Client: My target is the beta subunit of an aromatic-ring-hydroxylating dioxygenase from Betaproteobacteria: MDDVKLQLEVQNLYSDYVFCVDNTKFEKWRGFFTDDCVYRIVSRENFDAQNPMSTLKLEGQAMMIDRVHGMNDTIMHVPYYQRHIVSPPRIHRVENNMIHAEANYVVVRSRDDTFSEVFNTGRYLDVLVKAGETLKIKERVCVFDGDLVPNSIVYPL

The starting design is a 90-residue minibinder: GLSPEEERKERRKERYRKYFIKQYKKVIKYLEKEKDKNPEKEKIEKIIEYLKEEKKELKEDPDIDAFEKSDEYLALFQQIGGFVIDTYHQ

Structure prediction before any mutation:
Amino acid sequence: MDDVKLQLEVQNLYSDYVFCVDNTKFEKWRGFFTDDCVYRIVSRENFDAQNPMSTLKLEGQAMMIDRVHGMNDTIMHVPYYQRHIVSPPRIHRVENNMIHAEANYVVVRSRDDTFSEVFNTGRYLDVLVKAGETLKIKERVCVFDGDLVPNSIVYPL
Amino acid sequence: GLSPEEERKERRKERYRKYFIKQYKKVIKYLEKEKDKNPEKEKIEKIIEYLKEEKKELKEDPDIDAFEKSDEYLALFQQIGGFVIDTYHQ
């Protein structure tokens, strides 16, 4: 596998993903995931302790679809803008058509009459698969930094 | 009177009050739609009653600063959404 080509493909996937989330294109967002995906948001403390507790866990497209419908019906228009900044990915290994990758993320929030502020920081721990010429996310675990459960994670990380 | 900065904060407080009253209405409407197809219908009905009471308090209490409480409201709505999804898929 061409390491440079794969690196660019993972970077493009991450860029496309966060642009969709930041622009509230949540149907396209769930399309980045495989049918049997796992999407999980967990604190660093719980993740390191191997605690199965999650702030959010979505298993498969059926739960992703329901999450998107819930967001569209209730909380689609939060009173702020958000912006992801994602580090270049580190590809740890490629085994059995699965790409194990990691990246740092920072989400900045901007509310009326306030300065932009760091809302959440953490890392993506990903298992990616190649589906034809595109990459899809089989598993994404968002491990957020901090000791407290974020009270207001509304949009996907 | 109020300084220009104090007036801006009062206008912001009122914008967020109106916004979150609307969000309470949306969440209540969503739960009314979802409750009949969810095995935890009775809990969802209790959540609806709780939300109606919280909405009334927000509407009637001028001292509530909805901008300062915005994360609290959003966290509540996210937890409710998660509960509905989790219970529907169990």
């Amino acid at each position: 596998m061409d390491d440079v080509k794969l690196q660019l493909e993972v970077q493009n996937l991450y860029s496309d993903y966060v642009f969709c989330v930041d622009n509230t294109k949540f149907e396209k967002w769930r399309g980045f995931f495989t049918d049997d995906c796992v999407y999980r948001i967990v604190s660093r403390e719980n993740f390191d302790a191997q605690n199965p507790m999650s702030t959010l866990k979505l298993e498969g497209q059926a739960m992703m679809i329901d999450r998107v419908h819930g967001m569209n019906d209730t909380i689609m228009h939060v009173p702020y803008y958000q912006r992801h900044i994602v580090s270049p990915p580190r590809i740890h290994r490629v085994e059995n058509n699965m790409i194990h990758a990691e990246a740092n993320y920072v989400v900045v929030r901007s509310r009326d009459d306030t300065f932009s502020e760091v809302f959440n920081t953490g890392r993506y721990l990903d298992v990616l698969v190649k589906a034809g010429e595109t990459l899809k996310i089989k598993e994404r675990v968002c491990v957020f930094d901090g000791d407290l459960v974020p009270n207001s994670i509304v949009y996907p990380l | 009177g109020l300084s220009p900065e104090e007036e801006r904060k009062e206008r912001r407080k009122e914008r967020y009050r109106k916004y979150f009253i609307k969000q309470y209405k949306k969440v209540i409407k969503y739960l009314e739609k979802e409750k009949d197809k969810n095995p935890e219908k009775e809990k969802i009905e209790k959540i609806i009653e709780y939300l109606k009471e919280e909405k009334k308090e927000l509407k009637e209490d001028p001292d509530i600063d909805a901008f300062e409480k915005s994360d609290e409201y959003l966290a509540l709505f996210q937890q409710i959404g998660g509960f509905v999804i989790d219970t529907y898929h169990q």

How does it sit on the target?

Consultant: Every structure and binding effect we discuss is computed rather than measured. The binder uses its first and third helices. On helix 1, Arg15 forms salt bridges with target Asp112 and Asp113, Tyr16 and Phe20 rest against target Pro79, and Tyr30 lies over target Gly70 and Thr74. On helix 3, Asp71 pairs with target Arg109, Leu74 meets target Val78 and Val154, and His89 hydrogen-bonds to target Asp66. This design is our first template, the best design so far, from which each mutant is made and against which it is judged.

Client: Following p.Gly81Leu, how does the binder compare with the template?

Consultant: It is predicted to bind far better. Gly81, in binder helix 3, has no lasting contact with the target, whereas leucine reaches Arg67, Gly70 and Met71 on a target helix. It probably fills empty space with nonpolar surface, helped by target Gly70 having no side chain in the way. Leucine also favors a helix more than glycine does. This mutant becomes the template.

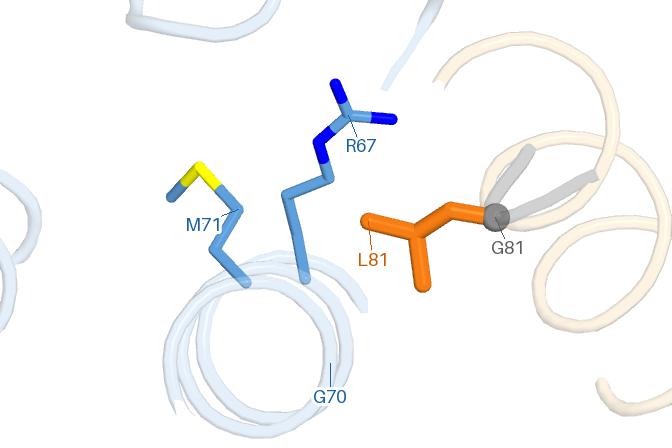
The p.Gly81Leu site, with the old residue in gray, the new side chain in orange, and target Arg67, Gly70 and Met71 in blue. Each close-up shows one of several predicted models, with close polar atoms joined by dashes; the description keeps to bonds found in a majority of the models.

Client: Is binding gained or reduced with p.Ala75Ile?

Consultant: Neither; predicted binding is about the same. Alanine at this helix 3 position touches Asn151 in a target loop, and so does isoleucine. The extra bulk finds no new partner, and the template keeps Ala75.

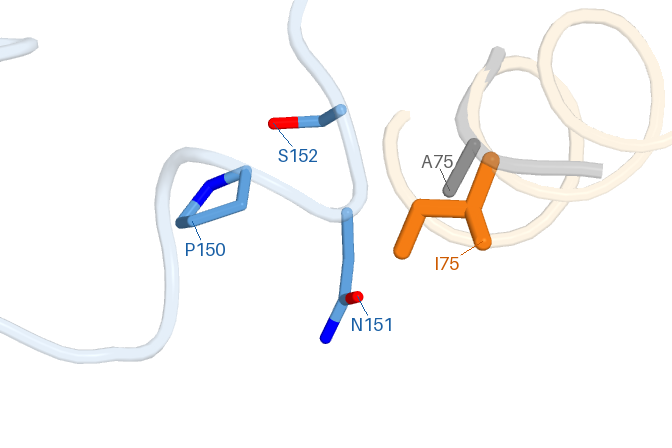
The p.Ala75Ile site beside target Pro150, Asn151 and Ser152.

Client: Can you tell me how binding shifts, if at all, with p.Phe67Tyr?

Consultant: It shows no real shift in the predictions. Phe67, in binder helix 3, leans on target Arg111. Tyrosine keeps that contact, extends to target Asp112 and adds backbone-involving hydrogen bonds with both, while binder Tyr16 also bonds to Asp112. Such bonds may only repay the cost of taking polar groups out of water. Phe67 stays.

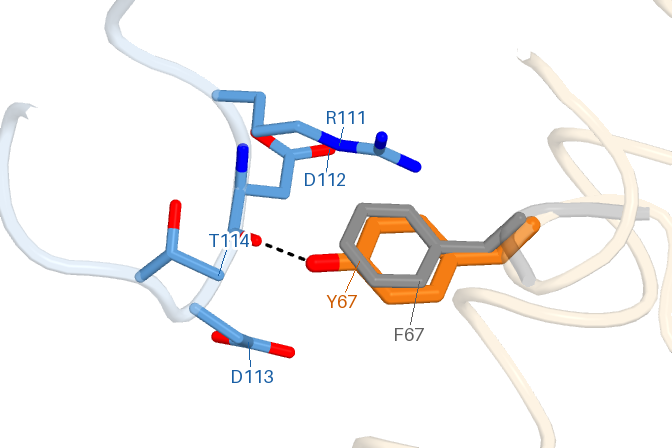
The p.Phe67Tyr site at the target loop from Arg111 to Thr114.

Client: True or false: p.Tyr16Phe together with p.His89Arg strengthens binding.

Consultant: False; modelled binding gets weaker. In binder helix 1, Phe16 still touches target Pro79, but it lacks the hydroxyl that bonds to that residue's backbone and loses contact with target Asp112. In helix 3, Arg89 stays against target Ala62 and Met63, bonds to the Ala62 backbone, and replaces histidine's hydrogen bond to target Asp66 with a salt bridge. The missing hydroxyl could be the cost, as could restraining a flexible arginine, but the pair does not separate them. Neither is kept.

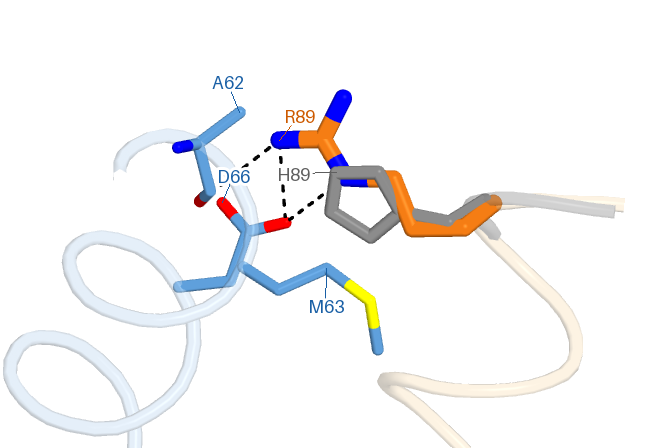
The p.His89Arg site with target Ala62, Met63 and Asp66.

Client: With p.Tyr19Ile and p.Ile85Val, how does the mutant compare with the template?

Consultant: It is expected to bind better. Tyr19, in binder helix 1, touches target His77 and Pro79 and bonds to the His77 backbone, while isoleucine makes no persistent contact. In helix 3, the smaller Val85 keeps target Asp66 but lets go of Arg67. Elsewhere, binder Lys22 and Lys26 settle against target Met76, and binder Phe77 leaves target Ile75. These contacts do not readily explain the gain, though smaller side chains might let the helices seat differently. Both substitutions enter the template, with neither credited alone.

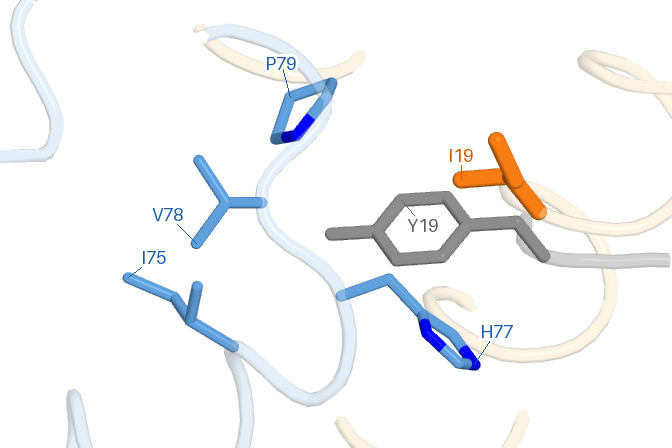
The p.Tyr19Ile site near target Ile75, His77, Val78 and Pro79.

Client: Does p.Gly82Asn gain binding or reduce it?

Consultant: Neither, by the predictions. Gly82, in binder helix 3, only grazes target Arg67. Asparagine hydrogen-bonds to that arginine and to the backbone of target Thr55, while binder Lys22 moves from target Met76 to His77. The amide may simply be exchanging water for equally good partners. Gly82 remains.

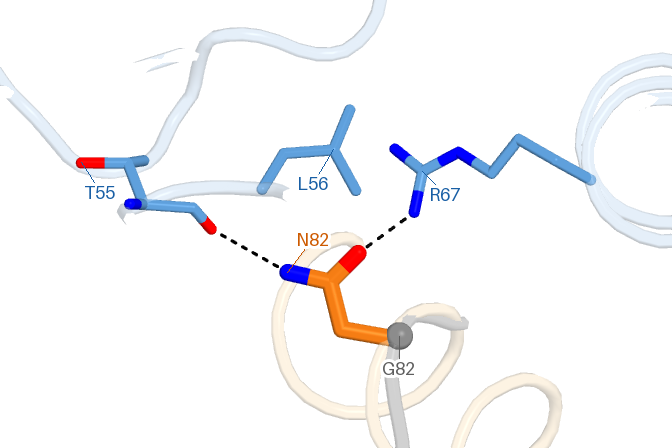
The p.Gly82Asn site with target Thr55, Leu56 and Arg67.

Client: How does binding shift, if at all, with p.Gln78Val?

Consultant: Computed binding stays about level. Gln78, in binder helix 3, lightly brushes target Leu56, Arg67, Asn151, Ile153 and Val154. Valine sits more firmly against Ile153 and Val154, a reasonable nonpolar match, while binder Lys22 loses target Met76. The local gain seems too small to matter, and valine is not adopted.

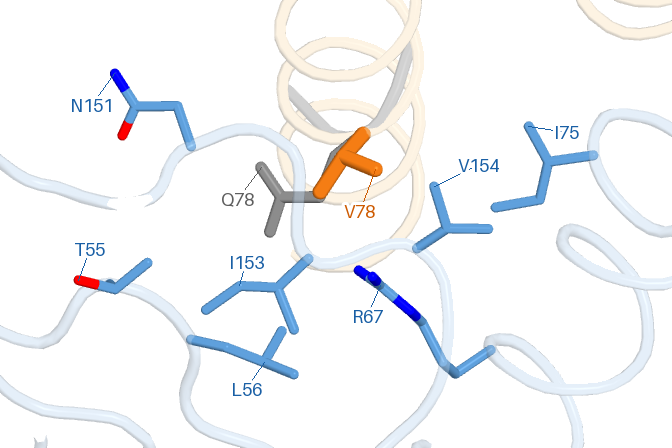
The p.Gln78Val site among target residues including Leu56, Arg67, Ile153 and Val154.

Client: True or false: p.Gln78Ser strengthens binding.

Consultant: False; predicted binding is essentially unchanged. Serine replaces glutamine's glancing contacts with a hydrogen bond to the backbone of target Ile153. Binder Lys22 and Lys26 both leave target Met76, and Lys26 meets target His77. With glutamine, valine and serine faring alike, position 78 looks tolerant. The template keeps glutamine.

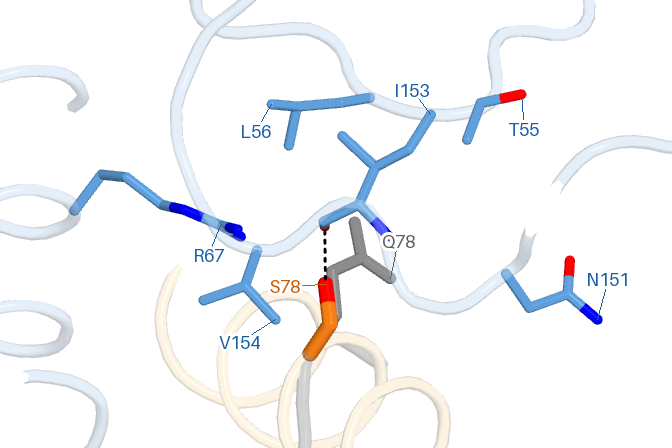
The p.Gln78Ser site with target residues including Asn151, Ile153 and Val154.

Client: Following p.Phe67Trp, how does the binder compare with the template?

Consultant: It is predicted to bind comparably. Phenylalanine touches target Arg111 and Thr114, whereas the larger ring covers Asp112, Asp113 and Thr114 and bonds to the Asp112 backbone. Binder Arg12 and Tyr16 gain contacts on that loop, and binder Lys22 reaches target His77. However, binder Asp71 loses its hydrogen bond to target Ser152, and binder Lys22 and Lys26 leave target Met76. Gains and losses plausibly cancel, and Phe67 stays.

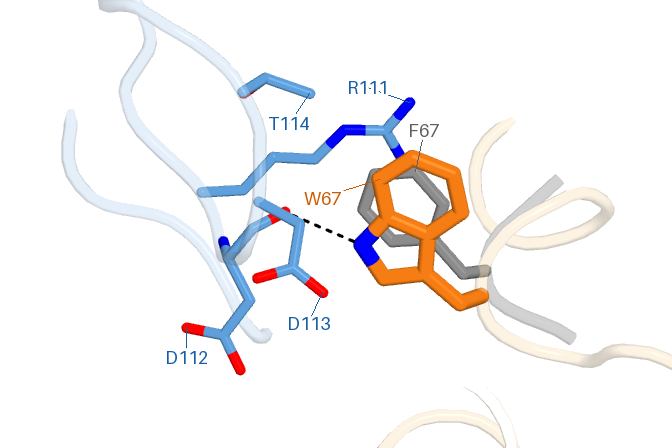
The p.Phe67Trp site beside target Arg111, Asp112, Asp113 and Thr114.

Client: Is binding gained or reduced with p.Ala75Ser?

Consultant: Neither; modelled binding holds steady. In this template, binder Ala75 touches target Asn151 and Ser152. Serine keeps Asn151 and bonds to its backbone, while binder Phe20 gains target Pro79 and binder Lys22 trades target Met76 for His77. A hydroxyl seems to offer no more here than isoleucine's bulk, so alanine remains.

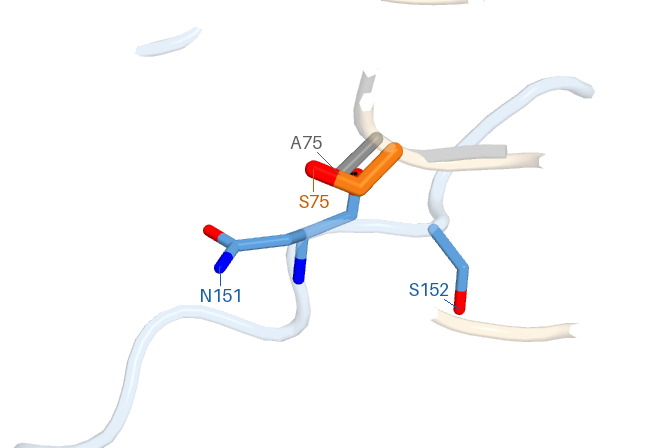
The p.Ala75Ser site with target Asn151 and Ser152.

Client: Which way does binding shift, if at all, with p.Tyr88Lys?

Consultant: It shifts upward in the predictions. Tyr88, near the end of binder helix 3, scarcely reaches target Asp66. Lysine lies against that aspartate and forms a salt bridge with it. A flexible, positively charged side chain probably suits this acidic spot better than a neutral ring. Lys88 joins the template.

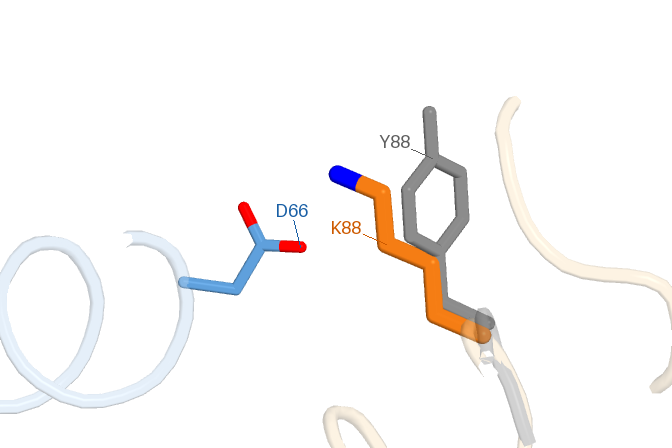
The p.Tyr88Lys site beside target Asp66.

Client: True or false: p.Lys26Tyr strengthens binding.

Consultant: False; expected binding is much the same. Lys26, in binder helix 1, rests on target Met76, and tyrosine touches both Met76 and His77. Lysine's hydrocarbon stem may already supply the useful packing on this loop. The template is unchanged.

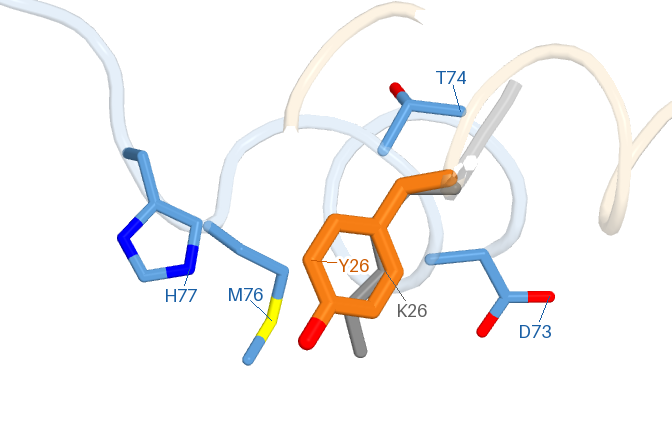
The p.Lys26Tyr site near target Asp73, Thr74, Met76 and His77.

Client: With p.Val85Ile and p.His89Phe, how does the mutant compare with the template?

Consultant: It is predicted to bind worse. Restoring isoleucine at binder position 85 moves its contact from target Asp66 to Arg67. Binder Phe89 lies against target Ala62, Met63 and Asp66, but cannot make histidine's hydrogen bond to the aspartate. Putting a nonpolar ring beside that charge may be costly, though the larger residue at 85 could also contribute. The template retains Val85 and His89.

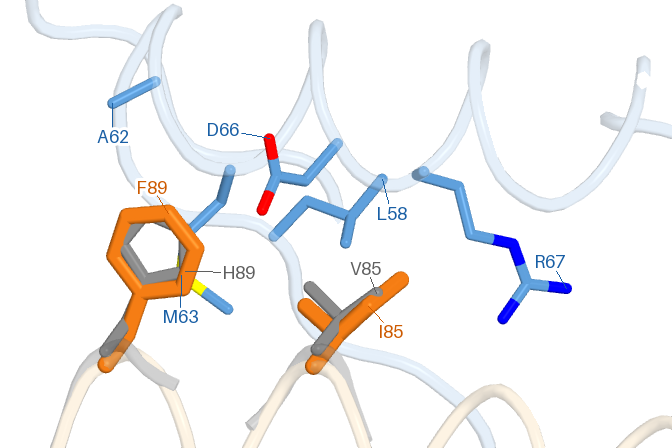
The p.Val85Ile and p.His89Phe sites with target Leu58, Ala62, Met63, Asp66 and Arg67.

Client: Does p.Tyr30Met gain binding or reduce it?

Consultant: It reduces computed binding. Tyr30, in binder helix 1, spans target Gly70, Asp73 and Thr74. Methionine keeps the latter two but loses Gly70. A broad, rigid ring probably covers the helix surface at that glycine better than a narrow, flexible chain. Tyr30 stays.

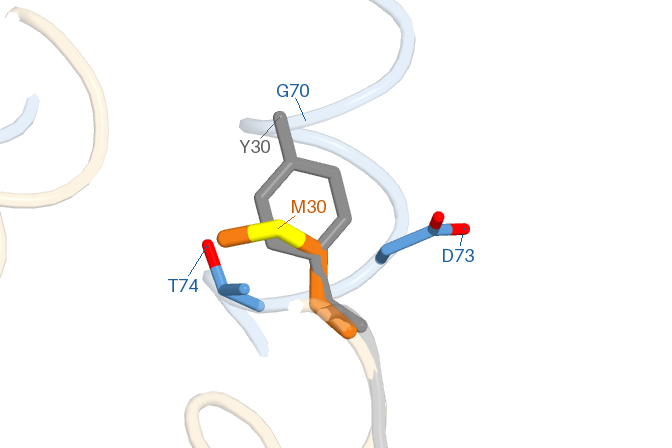
The p.Tyr30Met site facing target Gly70, Asp73 and Thr74.

Client: Can you tell me whether binding shifts with p.Arg12Lys?

Consultant: No appreciable shift is predicted. At this position in binder helix 1, both residues merely skim target Asp112, Asp113 and Thr114. Each keeps a positive charge near the acidic loop, which may be why they are interchangeable. Arg12 is retained.

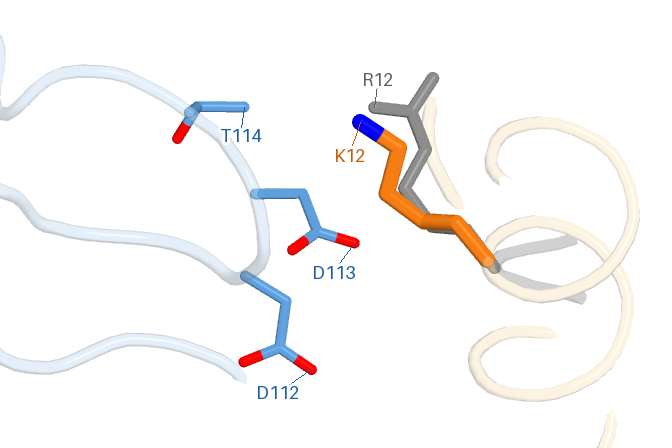
The p.Arg12Lys site near target Asp112, Asp113 and Thr114.

Client: Which design is best overall?

Consultant: The one carrying p.Tyr19Ile, p.Gly81Leu, p.Ile85Val and p.Tyr88Lys. It is predicted to bind far better than the starting design, and its interface is modelled with confidence.

Its sequence is: GLSPEEERKERRKERYRKIFIKQYKKVIKYLEKEKDKNPEKEKIEKIIEYLKEEKKELKEDPDIDAFEKSDEYLALFQQILGFVVDTKHQ

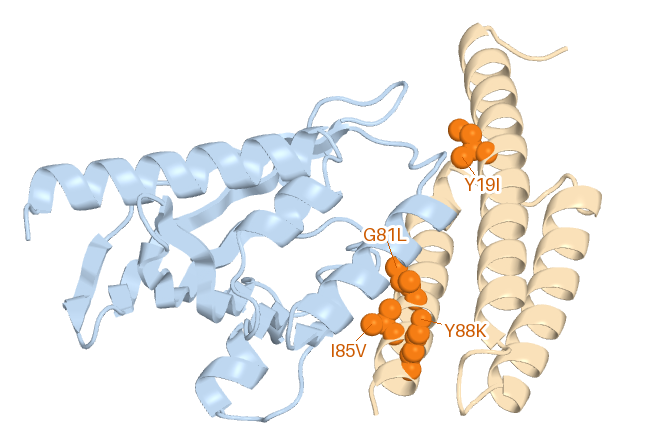
The whole final complex, with the target in pale blue, the binder in pale orange, and side chains that differ from the start as orange spheres.

Client: What does this target want from a binder?

Consultant: The predictions favor close coverage of the target's helical stretch from Ala62 to Thr74. That means a nonpolar side chain such as leucine at binder position 81, against target Arg67, Gly70 and Met71, and a tyrosine ring at binder position 30, over Gly70. Around target Asp66, they favor a positive charge at binder position 88. Binder Val85, a hydrogen-bonding His89, Ile19 and a Tyr16 that bonds to target Pro79 are also favored, although the evidence for each comes from paired substitutions.

The best design also keeps salt bridges from binder Arg15, Lys33 and Asp71 to target Asp112 and Asp113, Asp73, and Arg109 respectively, though no mutant tests them. Binder positions 12, 26, 67, 75, 78 and 82 accept the alternatives tried, with no clear predicted benefit from extra packing or hydrogen bonds. The choices to avoid are glycine at 81, methionine at 30, tyrosine in place of lysine at 88, and the combinations of Phe16 with Arg89 and Ile85 with Phe89.